Student: The target is a type II toxin-antitoxin system HigB family toxin from Duganella: MRLVSLKVLKDFCSRRPDASGSVRQWAQRIDSITPGNFSELRSFFGSVDHISPFTVFNLGGNKFRLIATVHYASGAVFIRWMLTHAEYDKWTRRYLQGKIKK

The starting antibody Fv, numbered sequentially along each chain, is: VH: EVQLVQSGAEVKKPGASVKVSCKASGYTFTSSLMYWVRQAPGQGLEWIGEIYPILGLDNFNEKFKSRATLTVDTSTSTAYLELSSLRSEDTAVYYCARKGPPDYWGQGTLVTVSS VL: DIQMTQSPSSLSASVGDRVTITCKASQNGRRFLAWFQQKPGKAPKGLIYSASYLASGVPSRFSGSGSGTDFTLTISSLQPEDFATYYCQQNYDDHITFGQGTKVEIK

A model of the two together, with the target as the first chain:
Amino acid sequence: MRLVSLKVLKDFCSRRPDASGSVRQWAQRIDSITPGNFSELRSFFGSVDHISPFTVFNLGGNKFRLIATVHYASGAVFIRWMLTHAEYDKWTRRYLQGKIKK
Amino acid sequence: EVQLVQSGAEVKKPGASVKVSCKASGYTFTSSLMYWVRQAPGQGLEWIGEIYPILGLDNFNEKFKSRATLTVDTSTSTAYLELSSLRSEDTAVYYCARKGPPDYWGQGTLVTVSS
Amino acid sequence: DIQMTQSPSSLSASVGDRVTITCKASQNGRRFLAWFQQKPGKAPKGLIYSASYLASGVPSRFSGSGSGTDFTLTISSLQPEDFATYYCQQNYDDHITFGQGTKVEIK
């Protein structure tokens, strides 16, 4: 799939160099696939979640969360946030409060 | 259309270095992973390494890690593989490829290492 | 690293035959497997991606199946232009690896 806003990942890797390997591996895996829907996406990534309208990927053995909007018809992945586990807990609370711009 | 055009054949002596170029067109060069593969005469395909230009991240087969360097020039949309301390067993056709689907491959560059 | 073992290493078949090539991965690579065709003197060409997805412009006689460790490329009715060497490639692991190749010869 085509990746959009890779700068989000570049910036995260600058502040968390320990994420670089996981980010590179995720990016190369996403580049190599063309799933038509979320169910098919899950056949490639065992620990991926859907929290409408977002798709959430686990990176680095659960250390990191990548939050994206996936457009299956156009084959594009829009990267919205790259977060540590602790940042994701905070993001989840804000999401449930309706404070996340969709 | 996606095109990858590689530099011409090279003849090198043992101990020298070689730098193979791969000029890309027809896609957004900086946002796609590019990898390098070699094929010795009569042999299979061997992955050398990859580079993700916009992330500034590369990765190498451990066999080549100490001798191989991958670089890019975004102003010319050109990738480079440099392999140092050449040996006769480095004689091969070297390919660049943009990771797919579909993968697009350069035409290959023959590097011959002989004394 | 995930090692890929192809079988057979070579085969001879007649036009119209069904040909099956297998790859076995040393570790679970899910569906991150591609098949490439290479003719003499040419760069490899992608046939199958994600274990089973046919690349654009590839004849429907080619198909792929499998997940995890066991993968199969099938040519349902071999044609004269299918004389080539076929490689599987895993791209799940940190290091990309290829099978050793399968040479298909037309009788």

Tutor: All structures and binding outcomes here are computed predictions, not measurements.

Student: What does HC G100D do?

Tutor: It is predicted to diminish binding sharply. HC Gly100, in CDR-H3, only grazes the target's Asp31 and Ser32, and the mutant has no reliable pose. An aspartate may crowd this spot or be repelled by target Asp31.

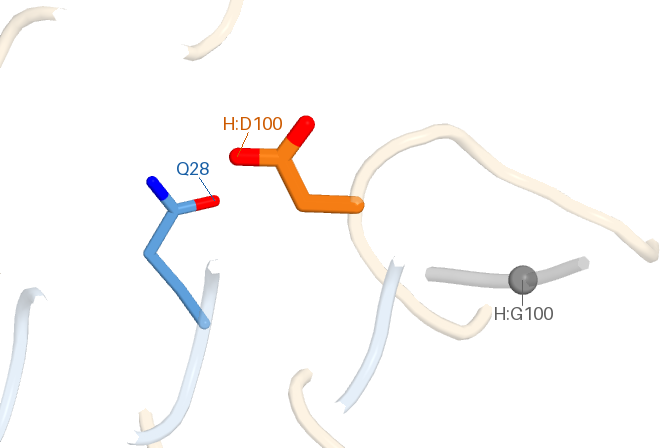
HC G100D overlaid on the earlier pose near target Gln28, with the old side chain gray, the new one orange and the target blue. Each close-up shows one of several predicted models, with close polar atoms joined by dashes; the description keeps to bonds found in a majority of the models.

Student: And HC I54Q?

Tutor: Predicted affinity holds steady. In CDR-H2, glutamine rests against the target's Leu6 as isoleucine does, so this contact seems not to require a hydrophobic side chain.

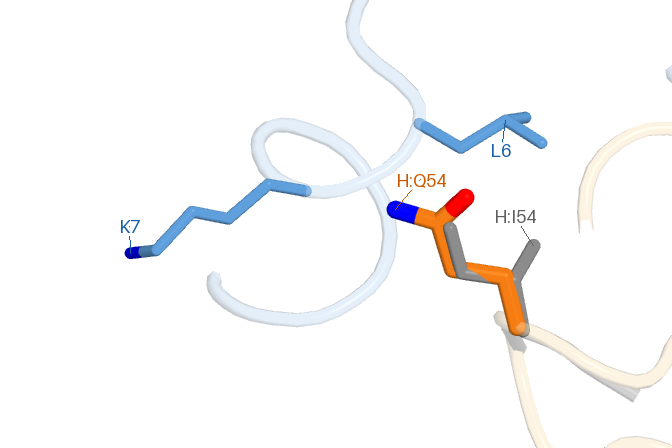
HC I54Q beside target Leu6 and Lys7.

Student: How about LC S50L + N91Y?

Tutor: The mutant underperforms badly in silico. LC Ser50 sits against target Phe44, and the backbone of LC Asn91 hydrogen-bonds to target Gln28. With both enlarged, no dependable pose emerges. Crowding is plausible, but either edit could be responsible.

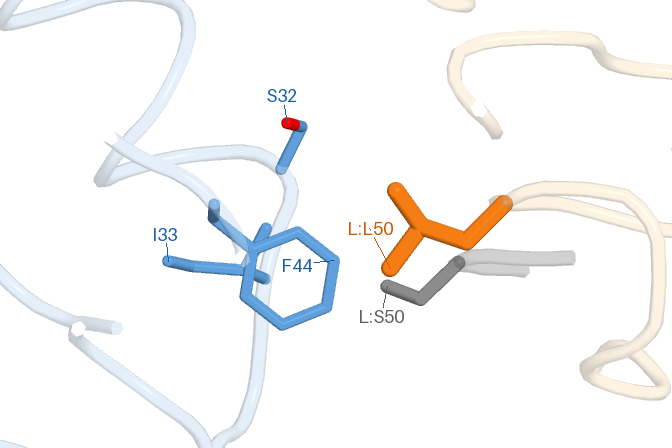
LC S50L near target Ser32, Ile33 and Phe44.

Student: What about HC K99Y + LC Y92E?

Tutor: Predicted affinity falls steeply, and the placement becomes uncertain. HC Lys99 lies against target Gln28, while LC Tyr92 leans on target Arg29 and makes a backbone hydrogen bond to it. Glutamate might seem a natural partner for arginine, but it sacrifices the ring's broad surface. The two edits' effects cannot be separated.

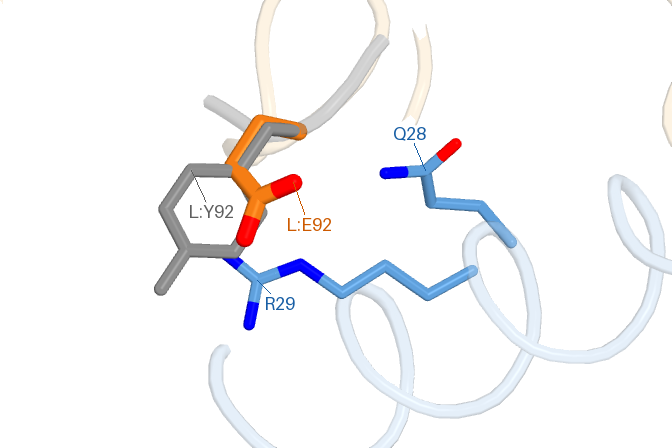
LC Y92E overlaid on the earlier pose, with target Gln28 and Arg29.

Student: What happens with HC S31T + LC Y53K?

Tutor: This pair is predicted to boost binding and becomes the working design. LC Tyr53, in CDR-L2, hydrogen-bonds to target Glu40. Lysine makes that a salt bridge and also hydrogen-bonds to target Thr34, including its backbone. HC Thr31 meets target Leu6 more fully than serine does. Both could contribute.

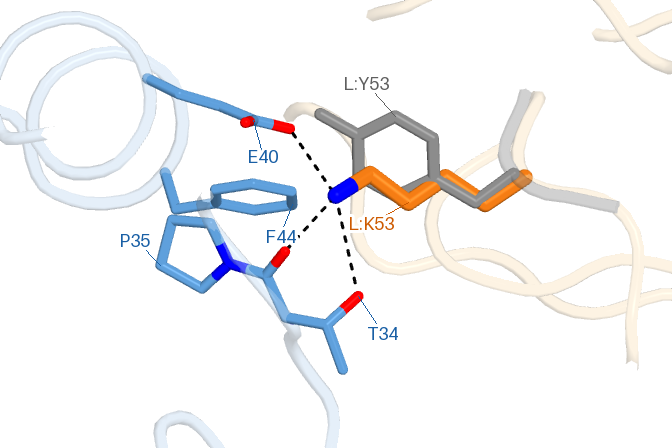
LC Y53K among target Thr34, Pro35, Glu40 and Phe44.

Student: On that background, HC L33F?

Tutor: Predicted affinity rises, so the working design takes it on. The CDR-H1 leucine contacts target Gln28, whereas phenylalanine spans Arg24, Ala27 and Gln28 along one face of the target's helix. That wider coverage apparently outweighs a lost hydrogen bond between HC Tyr52 and target Asp31.

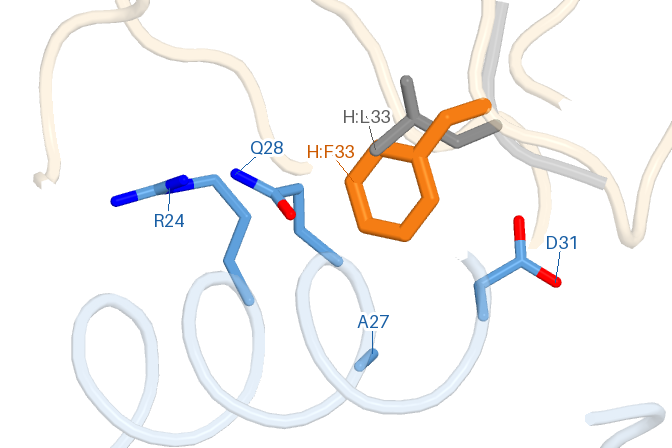
HC L33F with target Arg24, Ala27, Gln28 and Asp31.

Student: How does HC Y52A + L55G with LC K53N + I96A fare?

Tutor: It underperforms by a wide margin in silico. All four side chains shrink. HC 52 largely withdraws from target Leu6 and Ala27, and HC 55 from target Lys10. LC 53 gives up its bonds to target Thr34 and Glu40, and LC 96 its faint touch on target Gln28. The salt bridge from HC Glu50 to target Arg24 goes too. New contacts with target Leu3 evidently fail to compensate, though no single loss can be blamed.

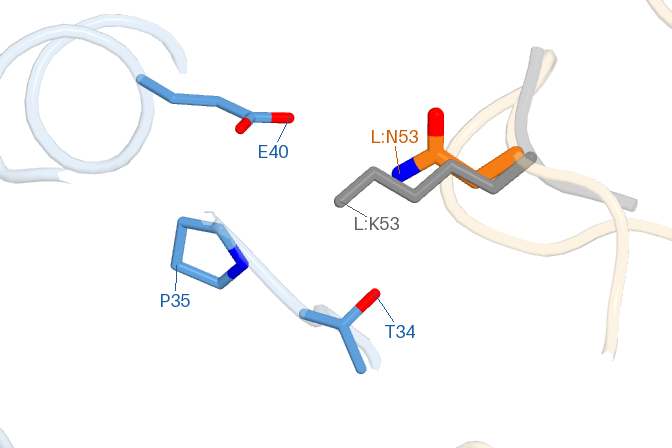
LC K53N near target Thr34, Pro35 and Glu40.

Student: And HC T31I + D58P?

Tutor: Predicted affinity falls. HC Ile31 keeps threonine's contact with target Leu6. HC Pro58 loses aspartate's marginal contact with target Arg24, and neighboring HC Leu57 comes off that arginine as well. Proline may distort CDR-H2, although it is not tested alone.

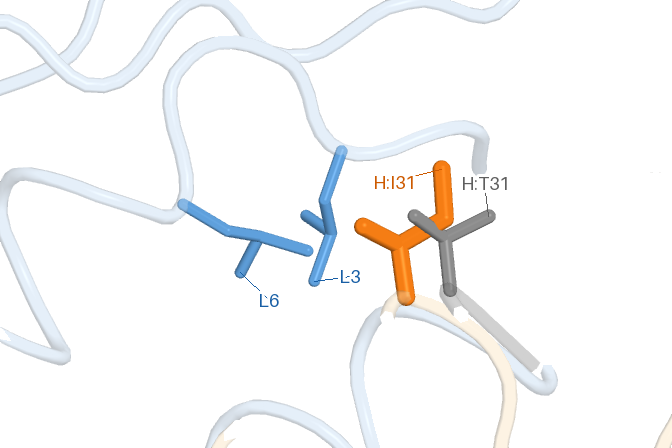
HC T31I beside target Leu3 and Leu6.

Student: What comes of LC R31L + D94S?

Tutor: Together they are predicted to diminish binding greatly, leaving no trustworthy pose. In the working design, LC Arg31 forms a salt bridge with target Glu40 and contacts target Ser43 and Phe44, while LC Asp94 pairs with target Arg24. Two charge pairs are removed at once, and they need not matter equally.

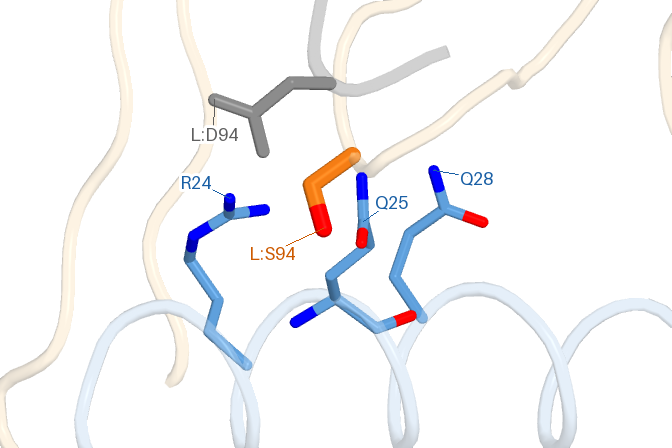
LC D94S overlaid on the earlier pose, with target Arg24, Gln25 and Gln28.

Student: Suppose the pairing is HC Y52K + LC R31L?

Tutor: Predicted affinity again plunges, with no settled pose. Besides the LC arginine, this removes the HC Tyr52 ring from target Leu6 and Ala27. A flexible, charged lysine probably suits that nonpolar patch poorly. Sharing LC R31L with the previous mutant does not establish it as the cause.

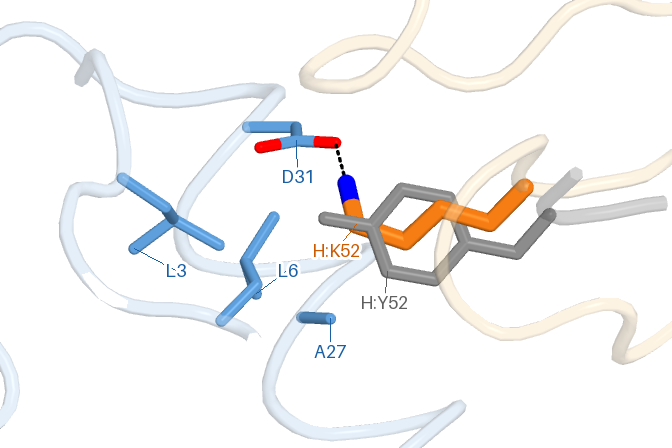
HC Y52K near target Leu3, Leu6, Ala27 and Asp31.

Student: What about HC P101A + LC F32W?

Tutor: The mutant heavily underperforms in silico. LC Trp32 keeps phenylalanine's contacts with target Arg29, Ile33 and Phe44, adding Phe45 and a hydrogen bond to the Phe44 backbone. However, LC Arg30 leaves target Phe44, and HC Ala101 only skims target Ser32, where proline sits snugly. The contacts hardly explain so large a drop, though losing proline might loosen CDR-H3.

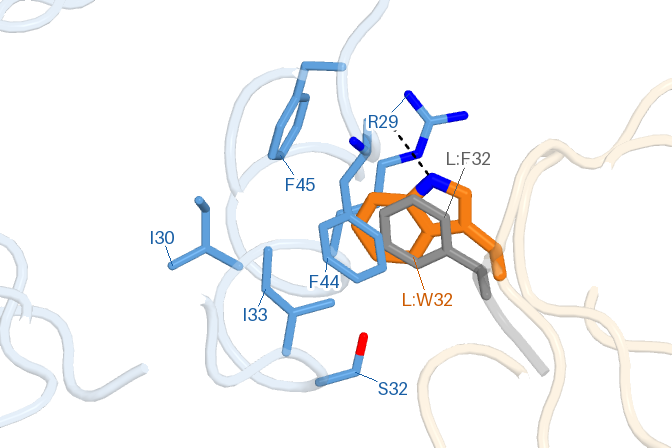
LC F32W among target Arg29, Ile30, Ser32, Ile33, Phe44 and Phe45.

Student: And LC N91G + D93G?

Tutor: This outperforms the working design in silico and replaces it. LC Gly91 preserves the backbone hydrogen bond to target Gln28, and LC 93 is peripheral before and after. HC Lys99 even loses its contact with target Gln28. No new contact accounts for the gain; perhaps the glycines let CDR-L3 settle with less strain.

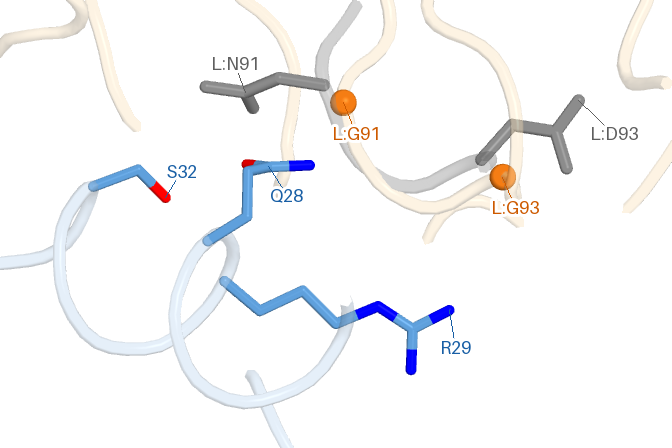
LC N91G + D93G near target Gln28, Arg29 and Ser32.

Student: What do HC T31S + F33Y + D58E and LC G91S do together?

Tutor: Predicted affinity is essentially unchanged, so they are not kept. HC Tyr33 adds a hydrogen bond to the backbone of target Arg24 but loses the contact with target Ala27, and HC Tyr52 regains its bond to target Asp31. HC 31 and 58 stay marginal, and LC Ser91 retains the backbone bond to target Gln28. Extra hydrogen bonds do not automatically help.

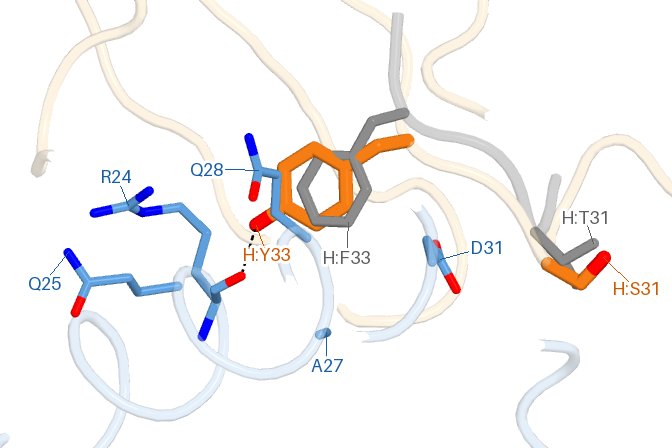
HC F33Y + T31S with target Arg24, Gln25, Ala27, Gln28 and Asp31.

Student: How about HC I54A?

Tutor: It performs on a par in silico, and the working design stands. Alanine scarcely reaches target Leu6, where isoleucine makes close contact. Along with the glutamine result, this suggests that HC 54 contributes little.

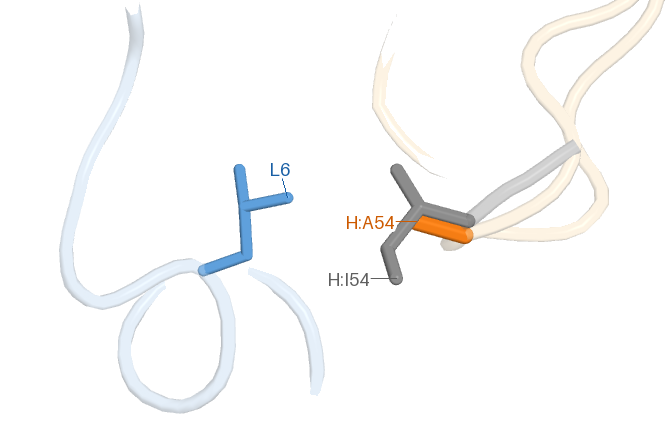
HC I54A beside target Leu6.

Student: And HC M34I + I54A combined with LC G29I + R31L?

Tutor: The combination is predicted to boost binding, and all four edits enter the working design. LC Leu31 gives up arginine's salt bridge to target Glu40 and hydrogen bond to target Ser43, yet still lies against Ser43 and Phe44. HC Ala54 remains marginal. HC 34 and LC 29 have no consistent target contact either way, so any benefit from them may come through loop shape. The source of the gain is unresolved, but LC Arg31 is dispensable here, which casts suspicion on the other edits in the two earlier LC R31L mutants.

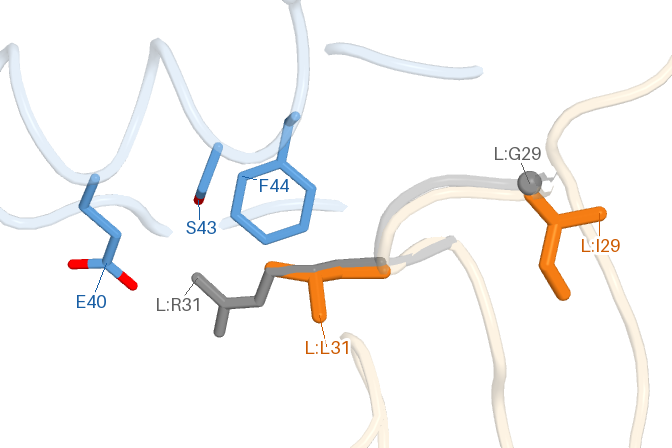
LC R31L + G29I near target Glu40, Ser43 and Phe44.

Student: What does HC E50D + LC G93S change?

Tutor: Predicted affinity stays level, and neither edit is adopted. The shorter HC Asp50 maintains glutamate's salt bridge to target Arg24 and hydrogen bond to target Gln28, suggesting that either acid serves. LC Ser93, like glycine, just brushes target Gln25 and Gln28.

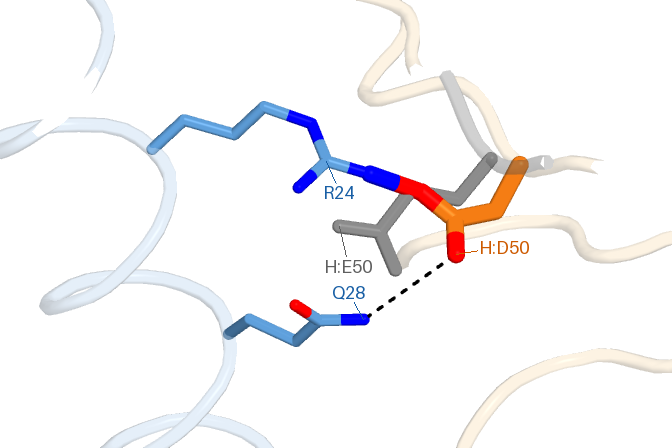
HC E50D with target Arg24 and Gln28.

Student: What about HC K99L + LC F32L?

Tutor: The mutant ties with the working design in silico and is set aside. HC Leu99 drops lysine's contact with target Gln28, and LC Leu32 holds target Arg29 and Phe44 but not Ile33. Possibly offsetting this, LC Arg30 reaches target Phe45 and LC Tyr92 gains a backbone hydrogen bond to target Gln25.

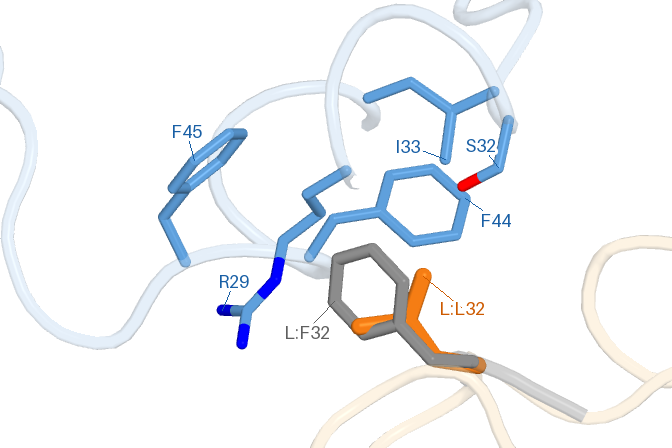
LC F32L among target Arg29, Ser32, Ile33, Phe44 and Phe45.

Student: And LC S50K?

Tutor: It is predicted to diminish binding severely. Lysine trades serine's contact with target Phe44 for a hydrogen bond to target Thr34. Meanwhile, framework residue LC Tyr49 loses its hold on Thr34, and LC Lys53 its bond to that residue's backbone. The long side chain seems to displace its neighbors' interactions, consistent with the poor showing of the mutant carrying leucine here.

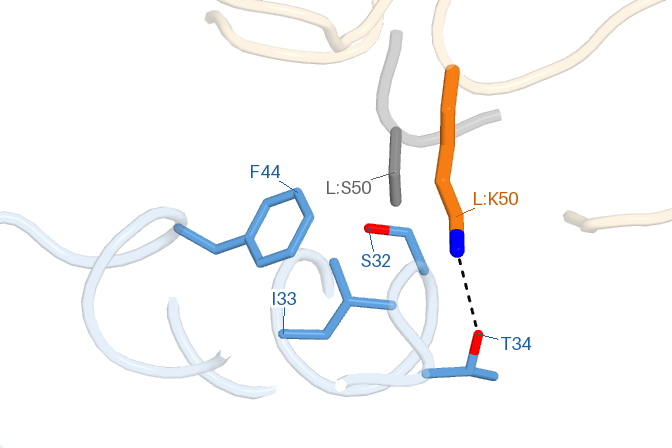
LC S50K near target Ser32, Ile33, Thr34 and Phe44.

Student: Which design comes out best?

Tutor: The one carrying HC S31T + L33F + M34I + I54A and LC G29I + R31L + Y53K + N91G + D93G. It far outperforms the start in silico, with a confidently modelled interface.

Its sequence is: VH: EVQLVQSGAEVKKPGASVKVSCKASGYTFTTSFIYWVRQAPGQGLEWIGEIYPALGLDNFNEKFKSRATLTVDTSTSTAYLELSSLRSEDTAVYYCARKGPPDYWGQGTLVTVSS VL: DIQMTQSPSSLSASVGDRVTITCKASQNIRLFLAWFQQKPGKAPKGLIYSASKLASGVPSRFSGSGSGTDFTLTISSLQPEDFATYYCQQGYGDHITFGQGTKVEIK

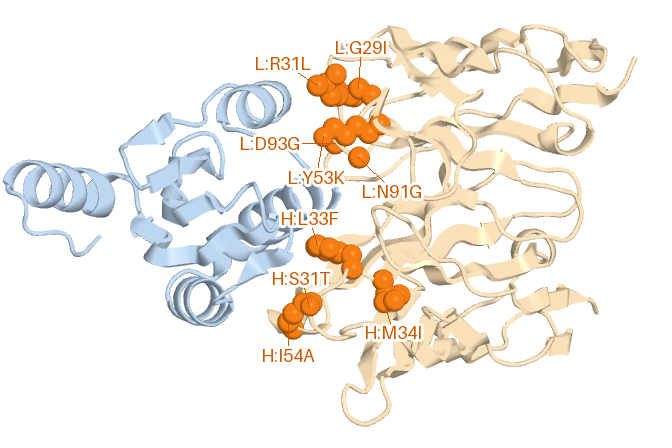
The final complex, with the target pale blue, the binder pale orange and side chains that differ from the start as orange spheres.

Student: So what does this target want from a binder?

Tutor: Along the target's helix from Arg24 to Arg29, the predictions favor an aromatic ring at HC 33 and an acid at HC 50 facing Arg24. The best design also keeps LC Asp94 against that arginine, LC Tyr92 on target Arg29, HC Tyr52 on target Leu6 and HC Pro101 on target Ser32. Mutants replacing these fare poorly, though always with other edits present.

Around target Phe44, they favor nonpolar contact from leucine at LC 31 and phenylalanine or leucine at LC 32, beside a small LC Ser50. Lysine at LC 53 suits target Thr34 and Glu40. HC 54 is permissive, and glycine or serine fits at LC 91 and 93.

They disfavor aspartate at HC 100, long side chains at LC 50, possibly proline at HC 58, and shrinking several contact residues at once.